# Editing a helical minibinder against an SRPBCC protein

The starting design was a 63-residue minibinder that laid its second and third helices against an SRPBCC domain-containing protein from Actinomycetes.

Target: MRIIDTSVVVAAPVDVVWRTLLDFGAYPLWNPFIVSISGAAVVGARLTVRIRPPGGRAMTFTPTVRAVEPGRRLSWRGAAPVPGLFAGVHEFVLDADGDRTVVGHRERFTGLLVPLLRGTLDRTARGFVECNEALRARAGTRPAGPAAGV

Starting design: MKKYFTEKEKEKKADKLVEKFEKNGKINPGIEEDVMELLFSSPDGSPEYRKILLKLAKKMLKK

The predicted pose of the binder on its target:
Amino acid sequence: MRIIDTSVVVAAPVDVVWRTLLDFGAYPLWNPFIVSISGAAVVGARLTVRIRPPGGRAMTFTPTVRAVEPGRRLSWRGAAPVPGLFAGVHEFVLDADGDRTVVGHRERFTGLLVPLLRGTLDRTARGFVECNEALRARAGTRPAGPAAGV
Amino acid sequence: MKKYFTEKEKEKKADKLVEKFEKNGKINPGIEEDVMELLFSSPDGSPEYRKILLKLAKKMLKK
């Protein structure tokens, strides 16, 4: 088992950070790690996600959405078709902190092949940090939307 | 436009990875990326694809 567990504080309300995370079409404009993501943010839907870890090539994954909890949690799971070989649960968890948001960004990898993929998983962990900084920059400069004015 | 591999395409990629691993005898960064991408390319798999993945996994675990 390998756990990547990172966090970042974003100078924006939780609603702004949530909308930034859910705006899948905009990811190519700001996210150097999750370079694209498409599909419906609906539990059970399959996404197409392209991930580029630092120092590596882009990889294309087709995980299934596990959770869409507005303003709180976005999660998806990828797995090999052979149980026990390889699986990962990718997760963003948001906690409001006044006008700021604490974002937990995690992935839990399980399966027999995890120890053999250490190099790519180490680069992926660095990619989580890059993603967090990009999210901070993107959401921290976004104005409060019409929802904030209501 | 394909957003993911067909079952035959997955089988071919997995067979090529088995060959590549047999020739190299070790896991390098290029092989790691190819394996990880293939493992997460689809949650579904034909019986033949699953057999090839198990063959690859057994070879990788023996090293």

On helix 2, binder M36, L39 and F40 sat in a hydrophobic patch around target F61, F86 and F109, while E33, D34 and E37 paired with target R57. Helix 3 covered target P81, V82, L113 and L116.

All structures and binding effects here are computed by a prediction model, not measured. Each candidate carried binder edits and was compared with the parent sequence, the best design up to then.

## E37→R/F40→R/A57→V

These edits were predicted to destabilize the complex severely, and no reliable pose emerged. Binder E37 had formed a salt bridge with target R57, and F40 had lain against target F61, F86 and F109. The arginines plausibly brought repulsion to the first site and buried charge to the second.

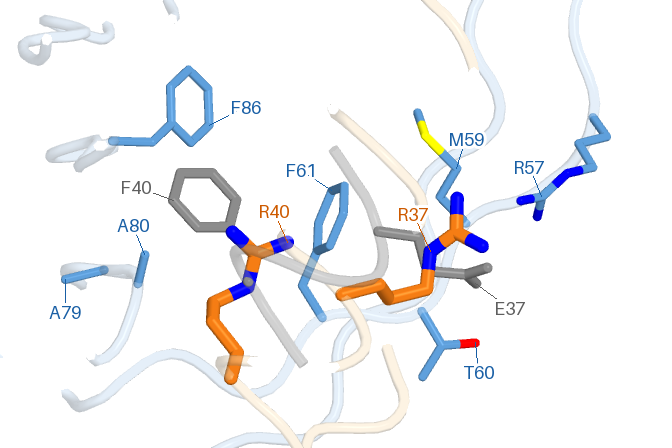
F40→R and E37→R overlaid on the parent pose near target R57, F61 and F86, with old side chains gray, new ones orange and target residues blue. Each close-up shows one of several predicted models, with close polar atoms joined by dashes; the text follows the consensus of the predictions, so the two can differ.

## L53→S/L54→V/A57→G

Predicted binding was much weaker, with no dependable placement of the binder. These helix 3 positions had covered target P81, V82, L85 and L113. Shrinking them all probably removed hydrophobic contact, and glycine may also have loosened the helix.

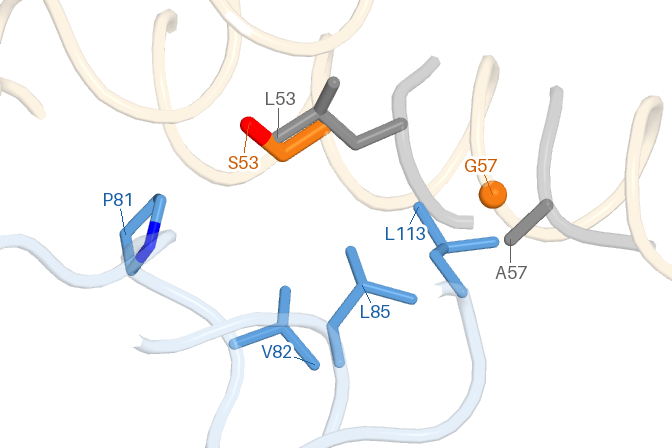
L53→S and A57→G with target P81, V82, L85 and L113.

## E32→F/M36→W/F40→S

This candidate was computed to be highly unfavorable, and its pose was uncertain. Phenylalanine could not reproduce binder E32's hydrogen bonds to target G119 and T120. Tryptophan may have crowded the hydrophobic patch, while serine offered it little.

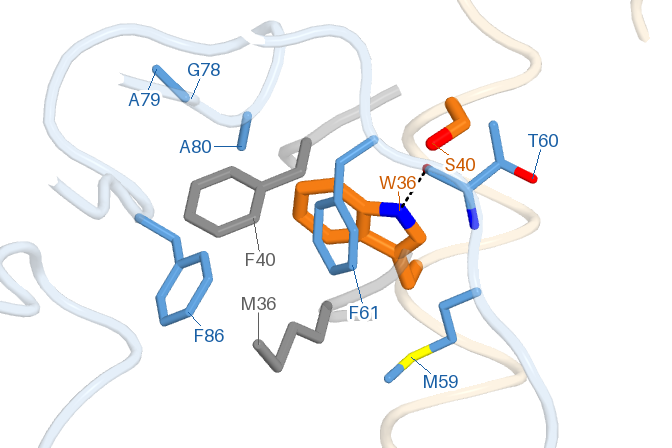
M36→W and F40→S with target M59, F61 and F86.

## K3→Q/M36→Q/F40→Q

The glutamines were predicted to diminish binding sharply, leaving no trustworthy pose. Binder K3 had only grazed the target, so the likelier cause was placing polar amides where M36 and F40 had met target F61, F86 and F109.

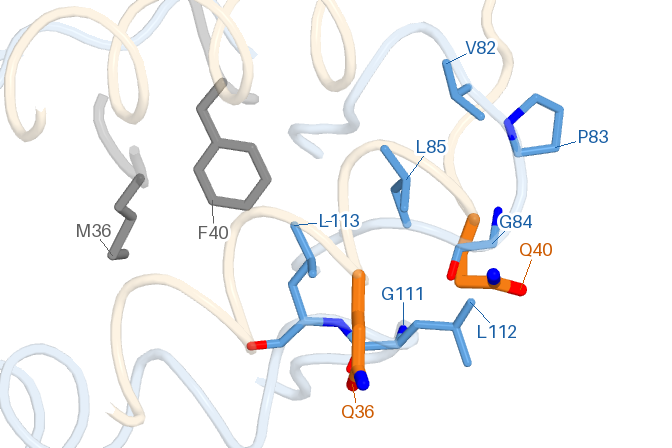
F40→Q and M36→Q overlaid on the parent pose, with target V82, L85, L112 and L113.

## E33→W/L39→F/P43→I

Predicted binding was weaker. Binder W33 lay against target P53, M59 and R123 but gave up the glutamate's salt bridges to target R57 and R123. F39 and I43 each added contact, yet F40 lost its backbone-to-backbone hydrogen bond with target T62. The extra bulk apparently did not repay the lost polar interactions.

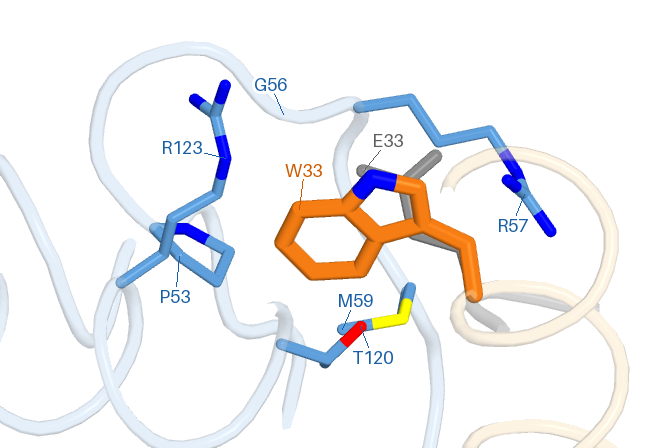
E33→W with target P53, R57, M59 and R123.

## D34→E/R50→I/A57→M

The combination was predicted to destabilize the complex greatly, and the binder could not be placed with confidence. Binder A57 had fitted against target L85 and L113, where methionine may have been too long. Changes to D34's pairing with target R57, or R50's contact with target P81 and V82, could also have contributed.

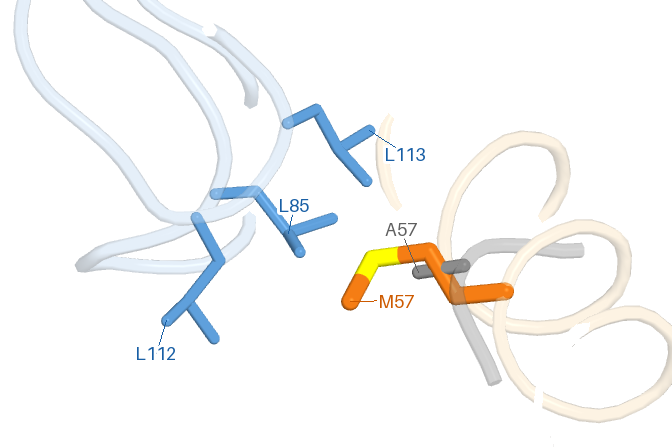
A57→M overlaid on the parent pose beside target L85, L112 and L113.

## M36→F/F40→M/R50→K

These edits were predicted to boost binding greatly, and the candidate became the parent sequence. Binder F36 retained target F86, F109, T120 and L121, left F61, and reached M59 and L117. M40 covered less than the phenylalanine had, but kept target F61, G78, F86 and the backbone-to-backbone bond with T62. K50 preserved the arginine's contacts.

Exchanging the rigid ring and the flexible chain may have fitted the patch better, although no edit was tested alone.

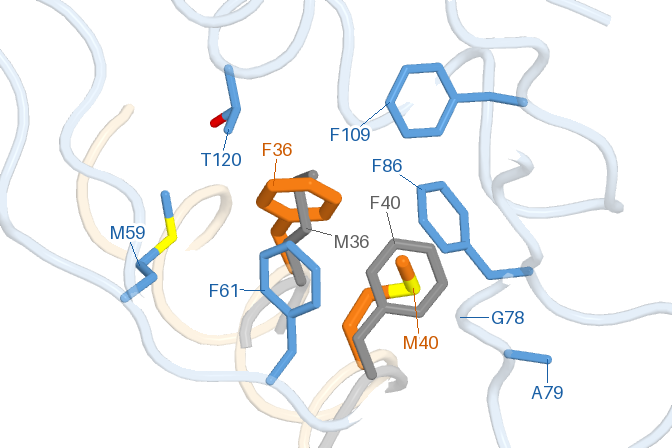
M36→F and F40→M with target M59, F61, F86 and F109.

## F36→L/A57→G/L61→F

Computed binding was far weaker. Binder L36 touched target F61 but no longer reached F109, T120 or L121. On helix 3, G57 hardly met target L113, and F61 lost that contact. Both helices thus gave up packing, a likely source of the decline.

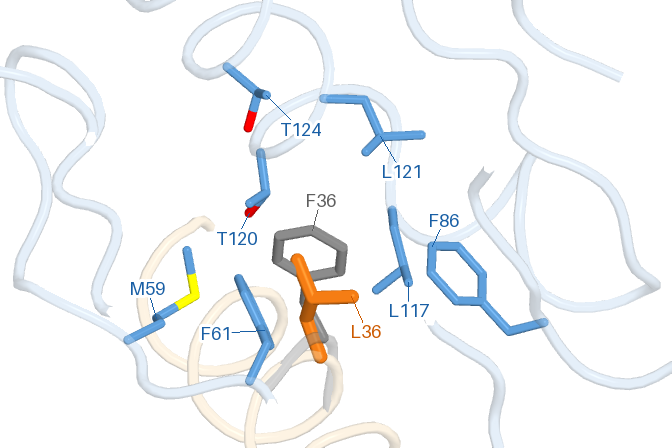
F36→L with target F86, L117, T120 and L121.

## P29→K/D44→I

This pair was predicted to stabilize the complex and was carried into the parent sequence. Binder P29 had scarcely touched the target, whereas K29 hydrogen-bonded to the backbone of target G55 and lay along R123. These contacts may have outweighed the loss of salt bridges from binder D44 to target R46 and from binder E33 to target R123. I44 only brushed target P81, and its contribution was unresolved.

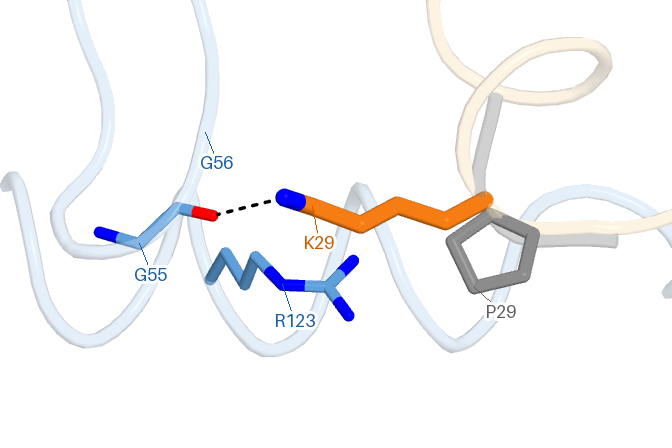
P29→K with target G55, G56 and R123.

## E32→Q/E33→Q

Predicted binding was essentially unchanged, so the parent sequence stayed. Binder Q32 still bonded to the backbone of target G119 and T120, and Q33 to that of target R57. Amides can accept such hydrogen bonds, suggesting that negative charge was dispensable here.

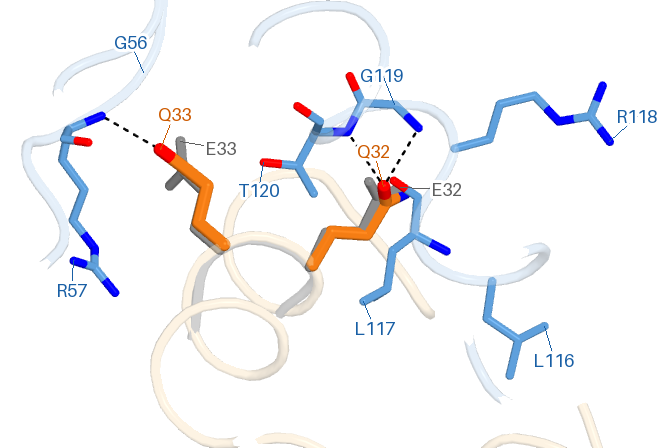
E32→Q and E33→Q with target R57, G119 and T120.

## S41→G/M60→V

The pair was computed to be strongly unfavorable. Binder G41 bonded to target T62 and V60 still touched target L116, but M40 lost its backbone bond to T62 and L61 lost L116. Glycine and valine both suit helices poorly, which may have mattered; the contacts alone hardly explained so large a drop.

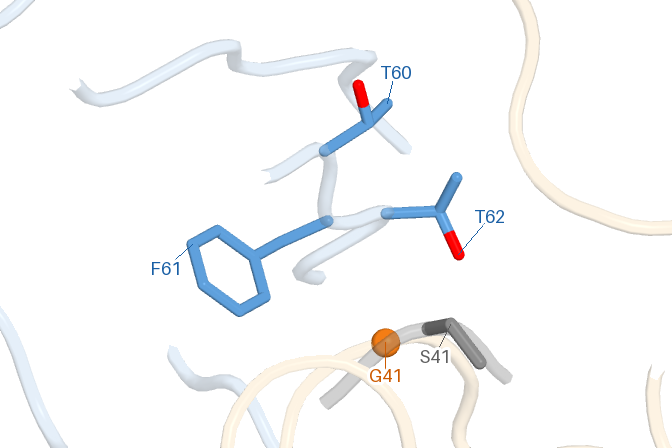
S41→G with target T60, F61 and T62.

## E32→Q/E37→W/L39→E

A steep fall in binding was predicted. Binder W37 lost the salt bridge to target R57 and the hydrogen bond to target T60, while E33 also left R57. E39 kept the leucine's contacts but put charge against target L85, F86 and L113. Since Q32 had been tolerated earlier, the other edits were the likelier causes.

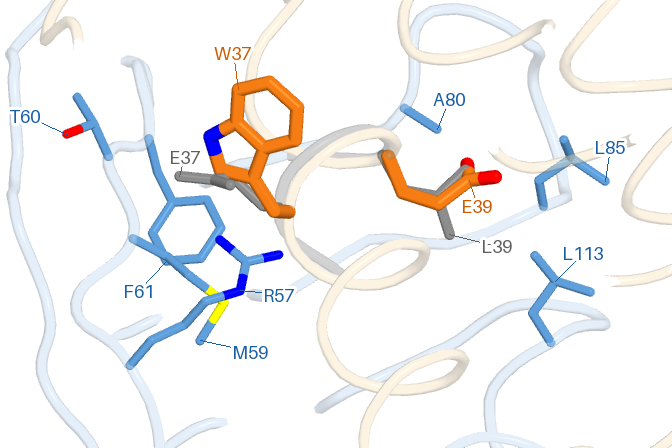
L39→E and E37→W with target R57, T60, L85 and L113.

## L39→K/S42→A/K50→L

Predicted binding was far weaker, and no credible pose was found. Binder S42 had been peripheral, and K50 had rested on target P81 and V82. Lysine at position 39 again placed charge in a hydrophobic site, a plausible but unisolated cause.

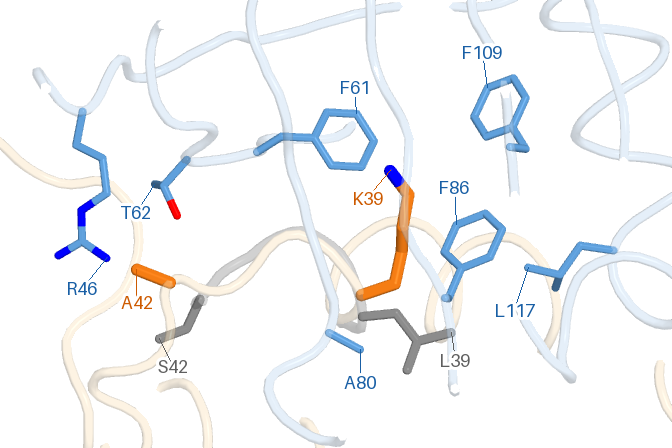
L39→K and S42→A with target T62, A80, F86 and F109.

## V35→F/F36→I/M60→G

These edits were predicted to diminish binding. Binder F35 added target L113 and L116, but I36 lost target F61, F109 and L121. G60 barely reached target L116, and binder L61 lost it. As with leucine, an aliphatic replacement at position 36 covered less of the patch than the ring.

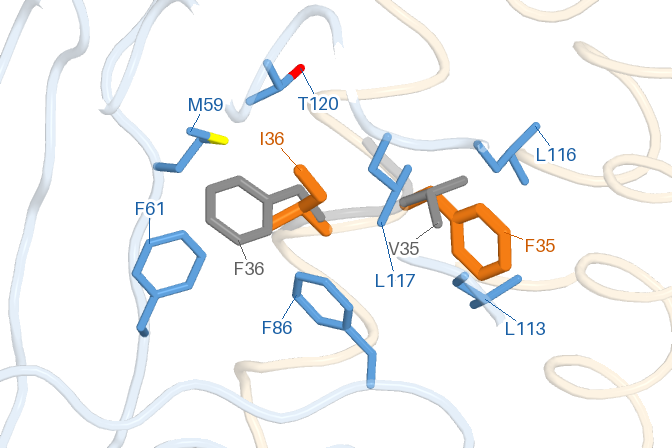
F36→I and V35→F with target F61, F86, L113 and L116.

## S42→T/Y49→F

The computed effect was about neutral, and the parent sequence was retained. Binder T42 remained at the fringe, while F49 rested on target P81 as tyrosine had. The tyrosine hydroxyl therefore seemed unnecessary.

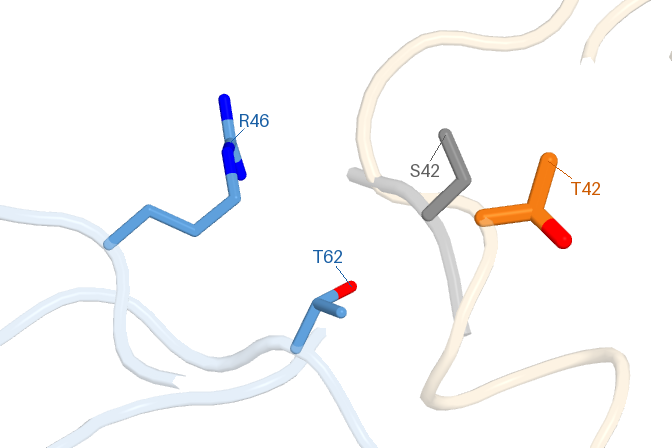
S42→T with target R46 and T62.

## E32→N/L39→I/L53→I

This candidate was predicted to destabilize the complex markedly. The shorter binder N32 bonded to the backbone of target L116 in place of G119. I39 kept only target F86, losing the backbone bond to A80, and I53 lost target P81. Isoleucine branches nearer the backbone than leucine, so shape probably mattered alongside hydrophobicity.

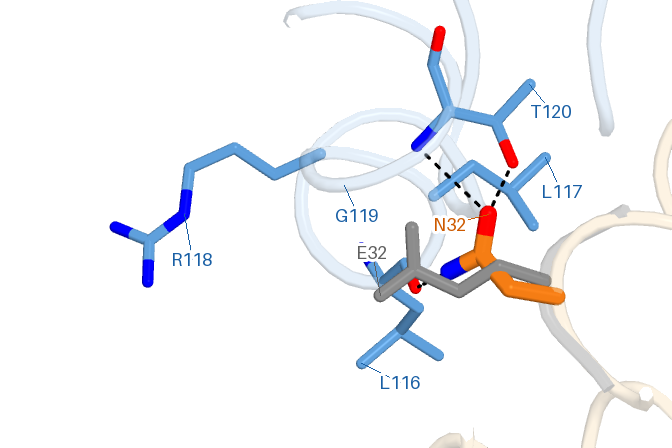
E32→N with target L116, G119 and T120.

## I27→V/E32→T/P43→F

The edits were computed to be very unfavorable. Binder V27 drew away from target L116. T32 still hydrogen-bonded to target T120 but lost the bonds to the G119 and T120 backbone, while F43 merely preserved contact with target R46. Shortened reach at positions 27 and 32 was a reasonable explanation.

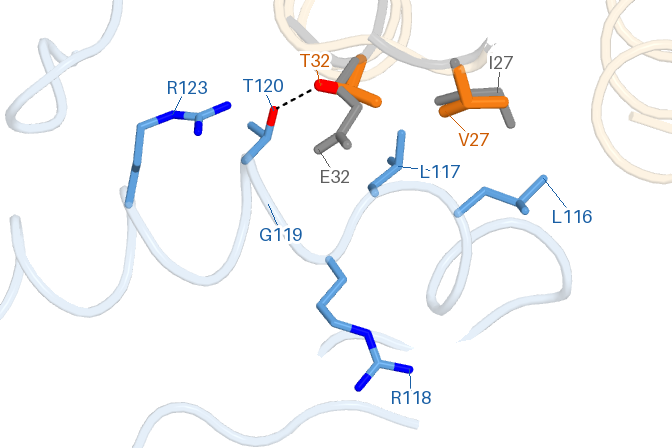
E32→T and I27→V with target L116, G119 and T120.

## The final design and what the target favors

The best design carried P29→K/M36→F/F40→M/D44→I/R50→K. Its predicted binding was much stronger than at the start, with a confidently modelled interface.

Final design: MKKYFTEKEKEKKADKLVEKFEKNGKINKGIEEDVFELLMSSPIGSPEYKKILLKLAKKMLKK

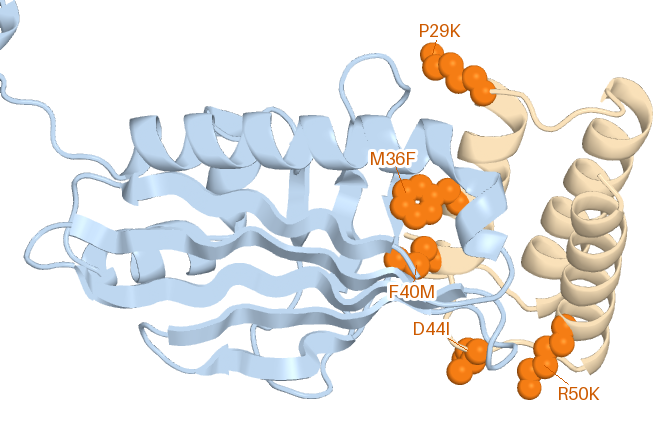
The final complex, with the target pale blue, the binder pale orange and the changed side chains as orange spheres.

Although grouped edits left individual effects uncertain, the predictions favored a hydrophobic center of binder F36, L39 and M40 against the patch around target F61 and F86. Helix 3 did best with leucines at 53, 54 and 61, alanine at 57 and methionine at 60, covering target P81, V82, L113 and L116.

At the rim, the predictions favored binder E37 beside target R57, K29 reaching target G55, and glutamate or glutamine at 32 and 33 to hydrogen-bond with the target backbone. They disfavored candidates with polar or charged side chains in the center, shorter residues at 32, or glycine and β-branched replacements in the contacting helices.